Scientist: The target is a PilZ domain-containing protein from Carnobacteriaceae: MLNRRRLFRVRIKGFEQATMINYANKKSTYNIILINISGNGLSFMSRKKFPISKYNKYTFRFELEGEKFELEGYIVRNSFKEEDRYIKYGVKLITLSTKKESELIRRINKYQSRHYRNNILEDQKY

The starting binder is a nanobody: EVQLLESGGGEVQPGGSLRLSCAASGFTFSDAILSWYRQAPGKQREWVSTILPSGRAAYAESVKGRFTISRDNAKNTLYLQMSSLRAEDTAVYYCAKFNLDPDPTTSPGSQNLYWGQGTLVTVKP

Modelled complex:
Amino acid sequence: MLNRRRLFRVRIKGFEQATMINYANKKSTYNIILINISGNGLSFMSRKKFPISKYNKYTFRFELEGEKFELEGYIVRNSFKEEDRYIKYGVKLITLSTKKESELIRRINKYQSRHYRNNILEDQKY
Amino acid sequence: EVQLLESGGGEVQPGGSLRLSCAASGFTFSDAILSWYRQAPGKQREWVSTILPSGRAAYAESVKGRFTISRDNAKNTLYLQMSSLRAEDTAVYYCAKFNLDPDPTTSPGSQNLYWGQGTLVTVKP
Repeated sequence: MLNRRRLFRVRIKGFEQATMINYANKKSTYNIILINISGNGLSFMSRKKFPISKYNKYTFRFELEGEKFELEGYIVRNSFKEEDRYIKYGVKLITLSTKKESELIRRINKYQSRHYRNNILEDQKY
Repeated sequence: EVQLLESGGGEVQPGGSLRLSCAASGFTFSDAILSWYRQAPGKQREWVSTILPSGRAAYAESVKGRFTISRDNAKNTLYLQMSSLRAEDTAVYYCAKFNLDPDPTTSPGSQNLYWGQGTLVTVKP
């Protein structure tokens, strides 16, 4: 049913802390929790309201098992999770080339193979 | 001021059990996202488990099926029930609280987590 490479989001083990950075005007930083990631997107949770806009670009900085990631993207959706009192955001990653997207997928798959043996999405708990 | 105070660490034989506690204050406990981390000698601090306000939880693969995270909102206390302990579980265990909503003008290097002091768990070989 699902195409593993294009439809799967790798669940980030646990609730990985991350920094979302807006460099426009005055640098602003926000503590967020990264939920999942794929070659073209990620999702995170926060209690702050952020607008849905392709003109509001953010840098997402985090570390998985000592490997540092710095990805750029914009918010494309949100949903409020009342039970846990947070907002879940969906992000579309800005990919400069097919080569860079493939490199990201390879790095995500490397993380998954060390910590998770299958590619099944597990977003039902959030 | 956020305060997190771990207890319950100690020495245990392989296969044994321990329950860690983390007494919390200085924030609305029932709203918090809370975690356990551990650091073995000479190693980086690693994530163990996280619990959401709803009680939903996630675990590191190395502890799945052996450890259970829980929270008691009436006592403002986070727990980690550890069973089937192994030598590789020897570490200082830290309670942590996510800092989700920092001031947008927060300077670089601000911590995303508040940490407790830690409690030592030793599993004898």

Where does it sit?

Colleague: Numbering sequentially along each chain, its CDR1 meets target Arg47 and Arg85, CDR2 covers target Phe15 and Asp84, and CDR3 lies across the target strands carrying Gln17, Asn31 and Ile33. All structures and binding effects here are computed, not measured.

Scientist: Does the binder mutant with Asp101 to Pro and Asn112 to Gly gain or lose affinity?

Colleague: Neither; predicted affinity is about unchanged. Pro101 gives up target Arg47 and Lys48, and Gly112 loses target Ala18 and Asn31. The pose shifts, and new backbone hydrogen bonds from binder Gly112 and Asn99 to target Gln17 may compensate. The starting design remains the incumbent.

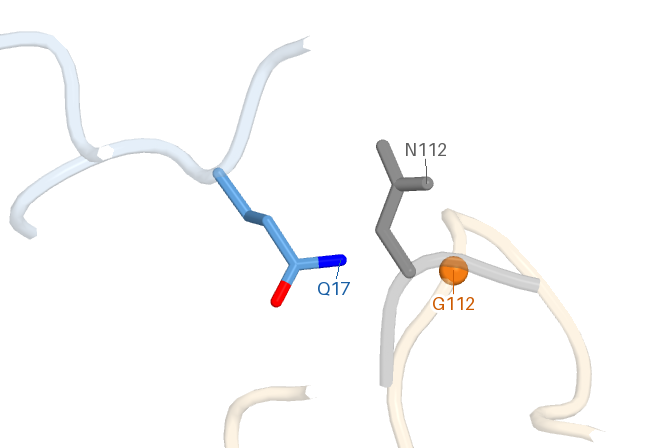
Binder Asn112 to Gly near target Gln17, with the old binder laid onto the new pose (old side chain gray, new orange, target blue). Throughout, dashed lines are the polar contacts of just the one model drawn; only those that persist from model to model count as bonds in the text.

Scientist: Do Asn99 to Tyr and Pro104 to Gln cost us anything?

Colleague: Yes, predicted binding drops. In the incumbent, Asn99's backbone hydrogen-bonds to target Asn31 and Pro104 rests against target Tyr30. The mutant cannot be placed reliably, so the cause is unclear.

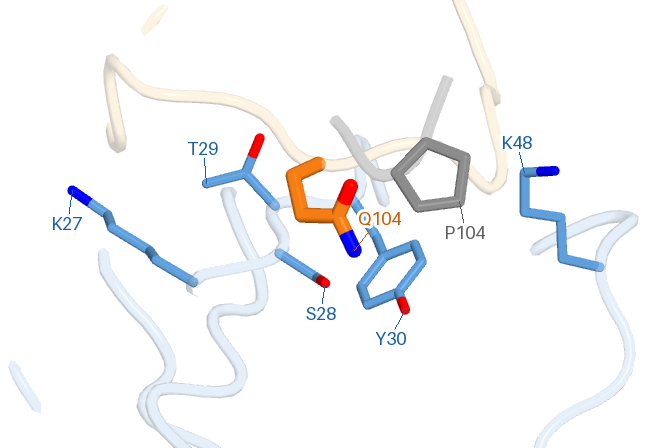
Pro104 to Gln, laid onto the earlier pose, near target Thr29, Tyr30 and Lys48.

Scientist: How's binding affected by Leu100 to Thr with Thr106 to Val?

Colleague: Negatively, in the prediction. Leu100 lies against target Ile32 and Ile33, while Thr106 has no lasting contact. A smaller, polar threonine may cover those isoleucines poorly, but the mutant's pose is too uncertain to tell.

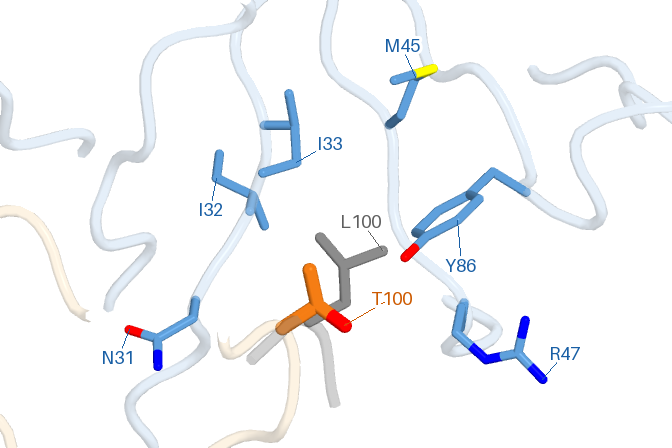
Leu100 to Thr near target Ile32, Ile33 and Tyr86.

Scientist: Assess whether Asp101 to Pro with Pro104 to Glu damages binding.

Colleague: It doesn't; modelled binding is stable. Position 101 loses its hydrogen bond to target Arg47's backbone, and Glu104 only grazes target Tyr30 and Lys48. In a shifted pose, binder Leu100 reaches target Ser46 and binder Thr106 pairs backbones with target Thr29, perhaps offsetting the losses. The incumbent stays.

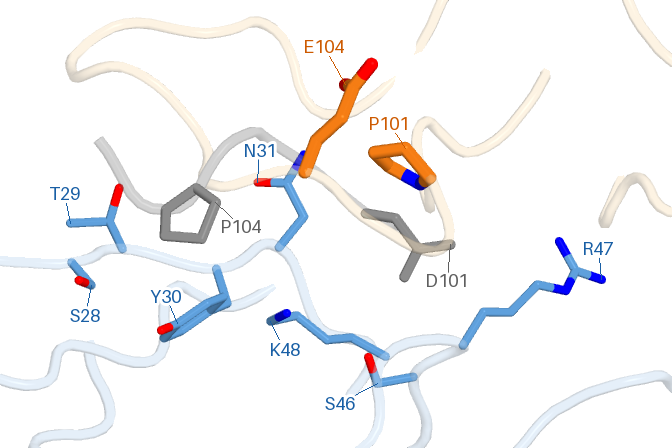
Asp101 to Pro and Pro104 to Glu near target Tyr30, Arg47 and Lys48.

Scientist: Tell me whether Asp101 to Asn with Leu113 to Gln gains or loses affinity.

Colleague: It loses predicted affinity. The pair removes a negative charge beside target Arg47 and Lys48, and a hydrophobic contact with target Gln17. Either could matter, and there is no dependable pose to consult.

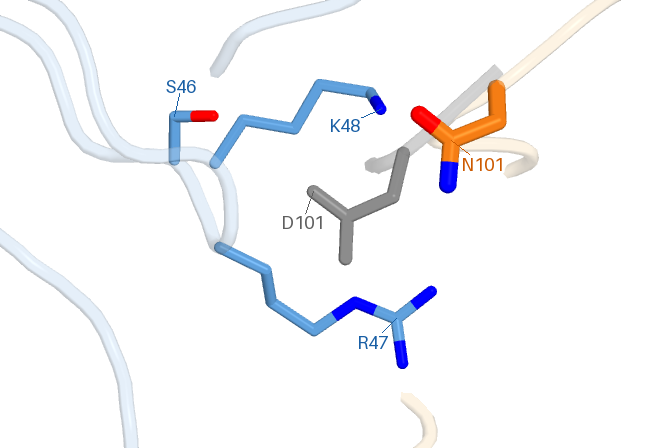
Asp101 to Asn near target Ser46, Arg47 and Lys48.

Scientist: Is there a cost to Ala58 to Ser with Asn112 to Leu?

Colleague: No, computed binding improves, and both enter the incumbent. Leu112 stays against target Gln17 and Asn31 without asparagine's hydrogen bonds, suggesting that nonpolar coverage suits this spot. Ser58 only brushes target Lys13 and Phe15, where alanine sat against Phe15, and binder Asp101 loosens from target Arg47. Neither substitution can be credited alone.

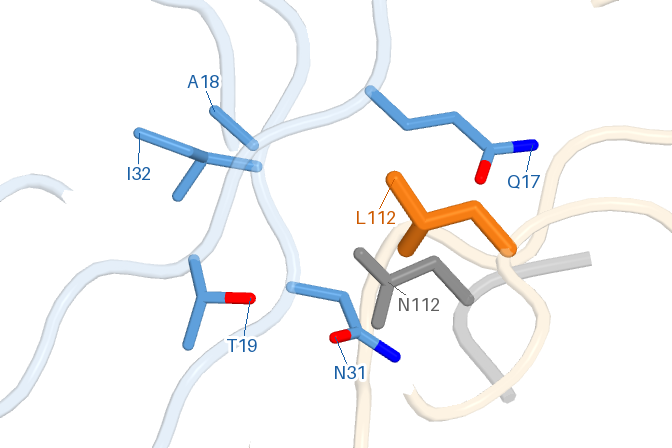
Asn112 to Leu near target Gln17, Ala18 and Asn31.

Scientist: What do Asp101 to Trp and Leu113 to Asn do to binding?

Colleague: They weaken it, by prediction. Trp101 leans on target Arg47, which aspartate only skimmed, but Asn113 nearly leaves target Gln17 and binder Pro53 loses target Asp84. Those losses, or the missing charge, may outweigh the added packing.

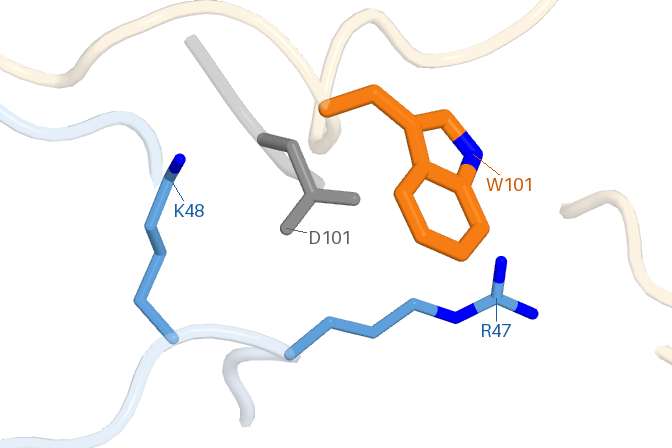
Asp101 to Trp near target Arg47 and Lys48.

Scientist: Assess whether Ser54 to Ala with Leu100 to His damages binding.

Colleague: It does; predicted binding suffers. Ala54 keeps target Glu83 but loses both hydrogen bonds to target Asp84. His100 gains target Ser46, Tyr86 and a bond to Arg47's backbone, yet leaves target Ile33. The gains apparently cannot replace serine's hydroxyl, leucine's hydrophobic contact, or both.

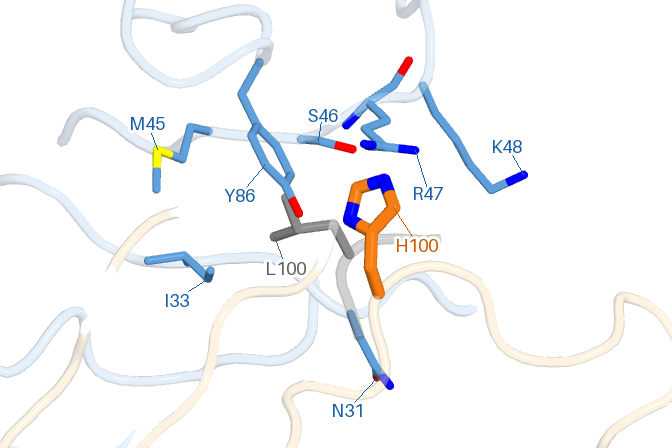
Leu100 to His near target Ile33, Ser46, Arg47 and Tyr86.

Scientist: Does affinity rise or fall with Pro53 to Ser and Phe98 to Thr?

Colleague: It is expected to fall. Ser53 turns packing against target Asp84 into hydrogen bonding, but Thr98 holds only target Ile33 and loses Phe15. Binder Leu113 also leaves target Gln17. Removing an aromatic ring from that hydrophobic patch is a plausible cause.

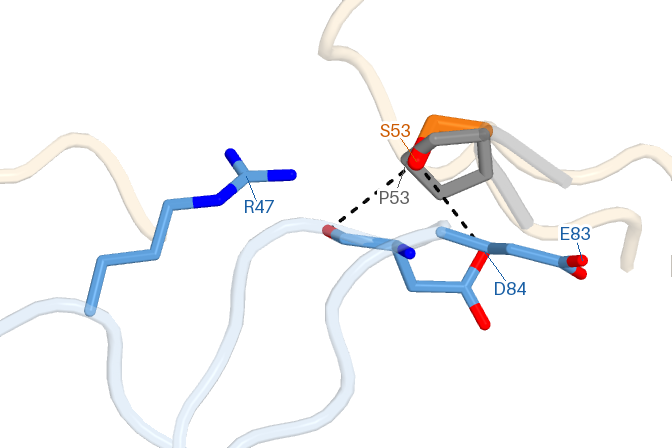
Pro53 to Ser near target Arg47, Glu83 and Asp84.

Scientist: Do Phe98 to Trp and Pro102 to Glu cost us any binding?

Colleague: No, the mutant gains predicted binding and becomes the incumbent. Trp98's larger ring keeps target Phe15 and Ile33 and adds Glu16 and Gln17. Glu102 replaces packing against target Asn31 with a backbone hydrogen bond, while binder Asp101 gains a salt bridge to target Arg47 and binder Asp103 meets target Tyr30. Wider coverage and a resettled loop may both contribute.

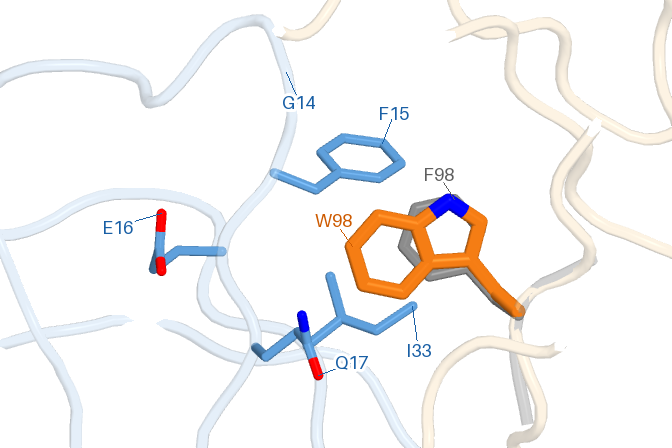
Phe98 to Trp near target Phe15, Glu16, Gln17 and Ile33.

Scientist: How's binding affected by Ser58 to Asn with Thr105 to Val?

Colleague: It isn't, really, as modelled. Asn58 reaches further than serine and hydrogen-bonds to target Lys13's backbone. Val105, lacking a hydroxyl, loses the bond to target Thr29's backbone. The effects may cancel, and the incumbent stays.

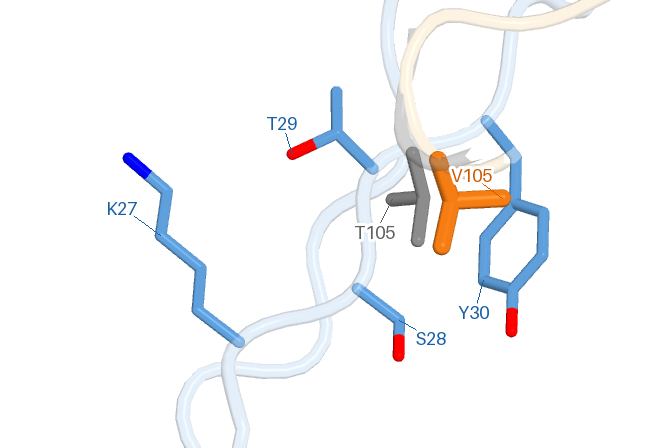
Thr105 to Val near target Ser28, Thr29 and Tyr30.

Scientist: Assess whether Asp101 to Pro with Ser110 to Ala damages binding.

Colleague: It does; predicted binding suffers badly. Position 110 just grazes target Asn31 either way, but Pro101 loses the salt bridge to target Arg47. Binder Glu102 and Asp103 also lose their holds on target Asn31 and Tyr30. Proline was tolerated earlier, so the loop's present arrangement seems to depend more on aspartate.

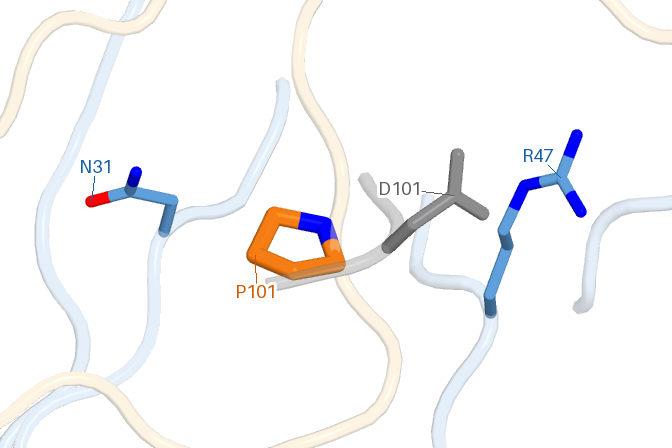
Asp101 to Pro near target Asn31 and Arg47.

Scientist: Tell me whether Arg56 to Tyr with Ser58 to Lys gains or loses affinity.

Colleague: It loses computed affinity. Neither residue at 56 makes a lasting contact, and Lys58 adds bonds to the backbones of target Ile12 and Lys13. However, binder Glu61 leaves target Arg117, and binder Leu113 leaves target Gln17. Positive charge beside target Lys13 may be unwelcome, though the local contacts don't explain the drop.

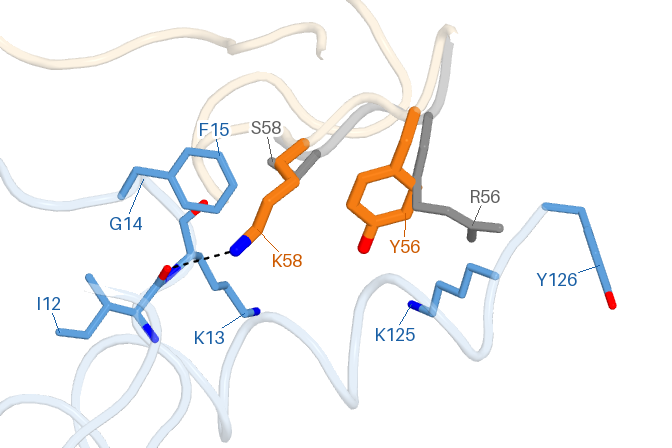
Ser58 to Lys and Arg56 to Tyr, with target Ile12, Lys13 and Phe15.

Scientist: Do Ser58 to Asn, Gln111 to Pro and Leu112 to Phe cost us anything?

Colleague: No, predicted binding improves, and all three join the incumbent. Asn58 again bonds to target Lys13's backbone, and Pro111, like glutamine, only skims target Asn31. Phe112 keeps target Gln17 and Asn31 and adds Ala18, although binder Leu113 loses its contact. The broad ring may cover these strands better, but its effect isn't isolated.

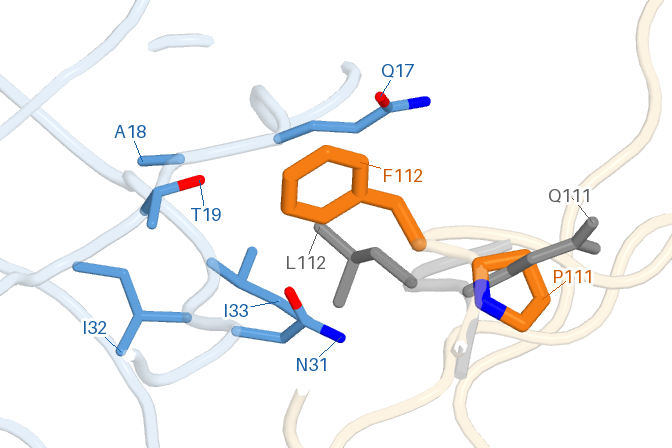
Leu112 to Phe and Gln111 to Pro near target Gln17, Ala18 and Asn31.

Scientist: How's binding affected by Asn58 to Ala with Asp101 to Pro?

Colleague: Very negatively, the prediction says. Ala58 trades target Lys13 for Phe15. Pro101 rests on target Asn31 but forfeits the Arg47 salt bridge, and binder Glu102 and Asp103 lose the same contacts as before. That repetition points toward position 101, though alanine may contribute.

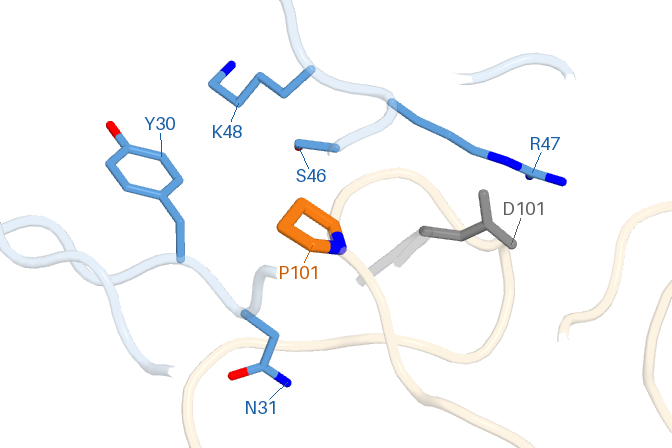
Asp101 to Pro near target Tyr30, Asn31 and Arg47.

Scientist: Assess whether Ala32 to Trp with Pro53 to His damages binding.

Colleague: It does; modelled binding falls sharply. Trp32 presses against target Arg47, which alanine hardly reached, and His53 adds a bond to target Asp84's backbone. But binder Ser54 and Glu102 lose backbone bonds to target Asp84 and Asn31, and binder Asp103 leaves target Tyr30. The extra bulk may displace both loops.

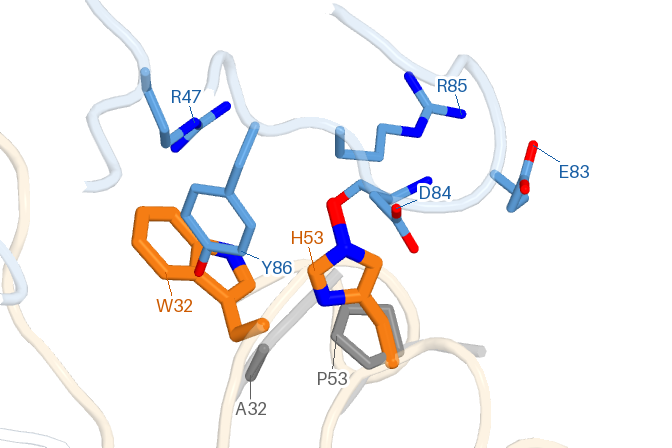
Pro53 to His and Ala32 to Trp near target Arg47, Asp84 and Tyr86.

Scientist: Which design comes out best overall?

Colleague: The incumbent carrying Asn58, Trp98, Glu102, Pro111 and Phe112. It is predicted to bind far better than the start, with a confidently modelled interface: EVQLLESGGGEVQPGGSLRLSCAASGFTFSDAILSWYRQAPGKQREWVSTILPSGRANYAESVKGRFTISRDNAKNTLYLQMSSLRAEDTAVYYCAKWNLDEDPTTSPGSPFLYWGQGTLVTVKP

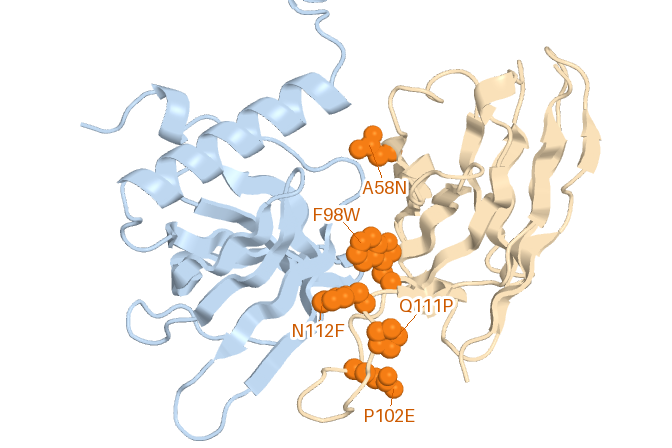
The final complex, with the target pale blue, the binder pale orange and side chains that differ from the start as orange spheres.

Scientist: So what does this target want from a binder?

Colleague: Substitutions came in groups, so individual roles are inferred. The predictions favor large aromatics at binder 98, over target Phe15 and Ile33, and at binder 112, over target Gln17 and Asn31, with a hydrophobic leucine at 100. They favor acidic side chains facing the target's basic ones: binder Asp101, Asp103 and Asp31 pair with target Arg47, Lys48 and Arg85, respectively. Small polar side chains at binder 54, 58 and 105 supply hydrogen bonds to target Asp84 and the backbones of Lys13 and Thr29.

They disfavor proline at binder 101 once its salt bridge has formed, added bulk at 32 and 53 together, and polar replacements such as threonine at 98 or 100. A new hydrogen bond is no assurance of better predicted binding when established contacts disappear with it.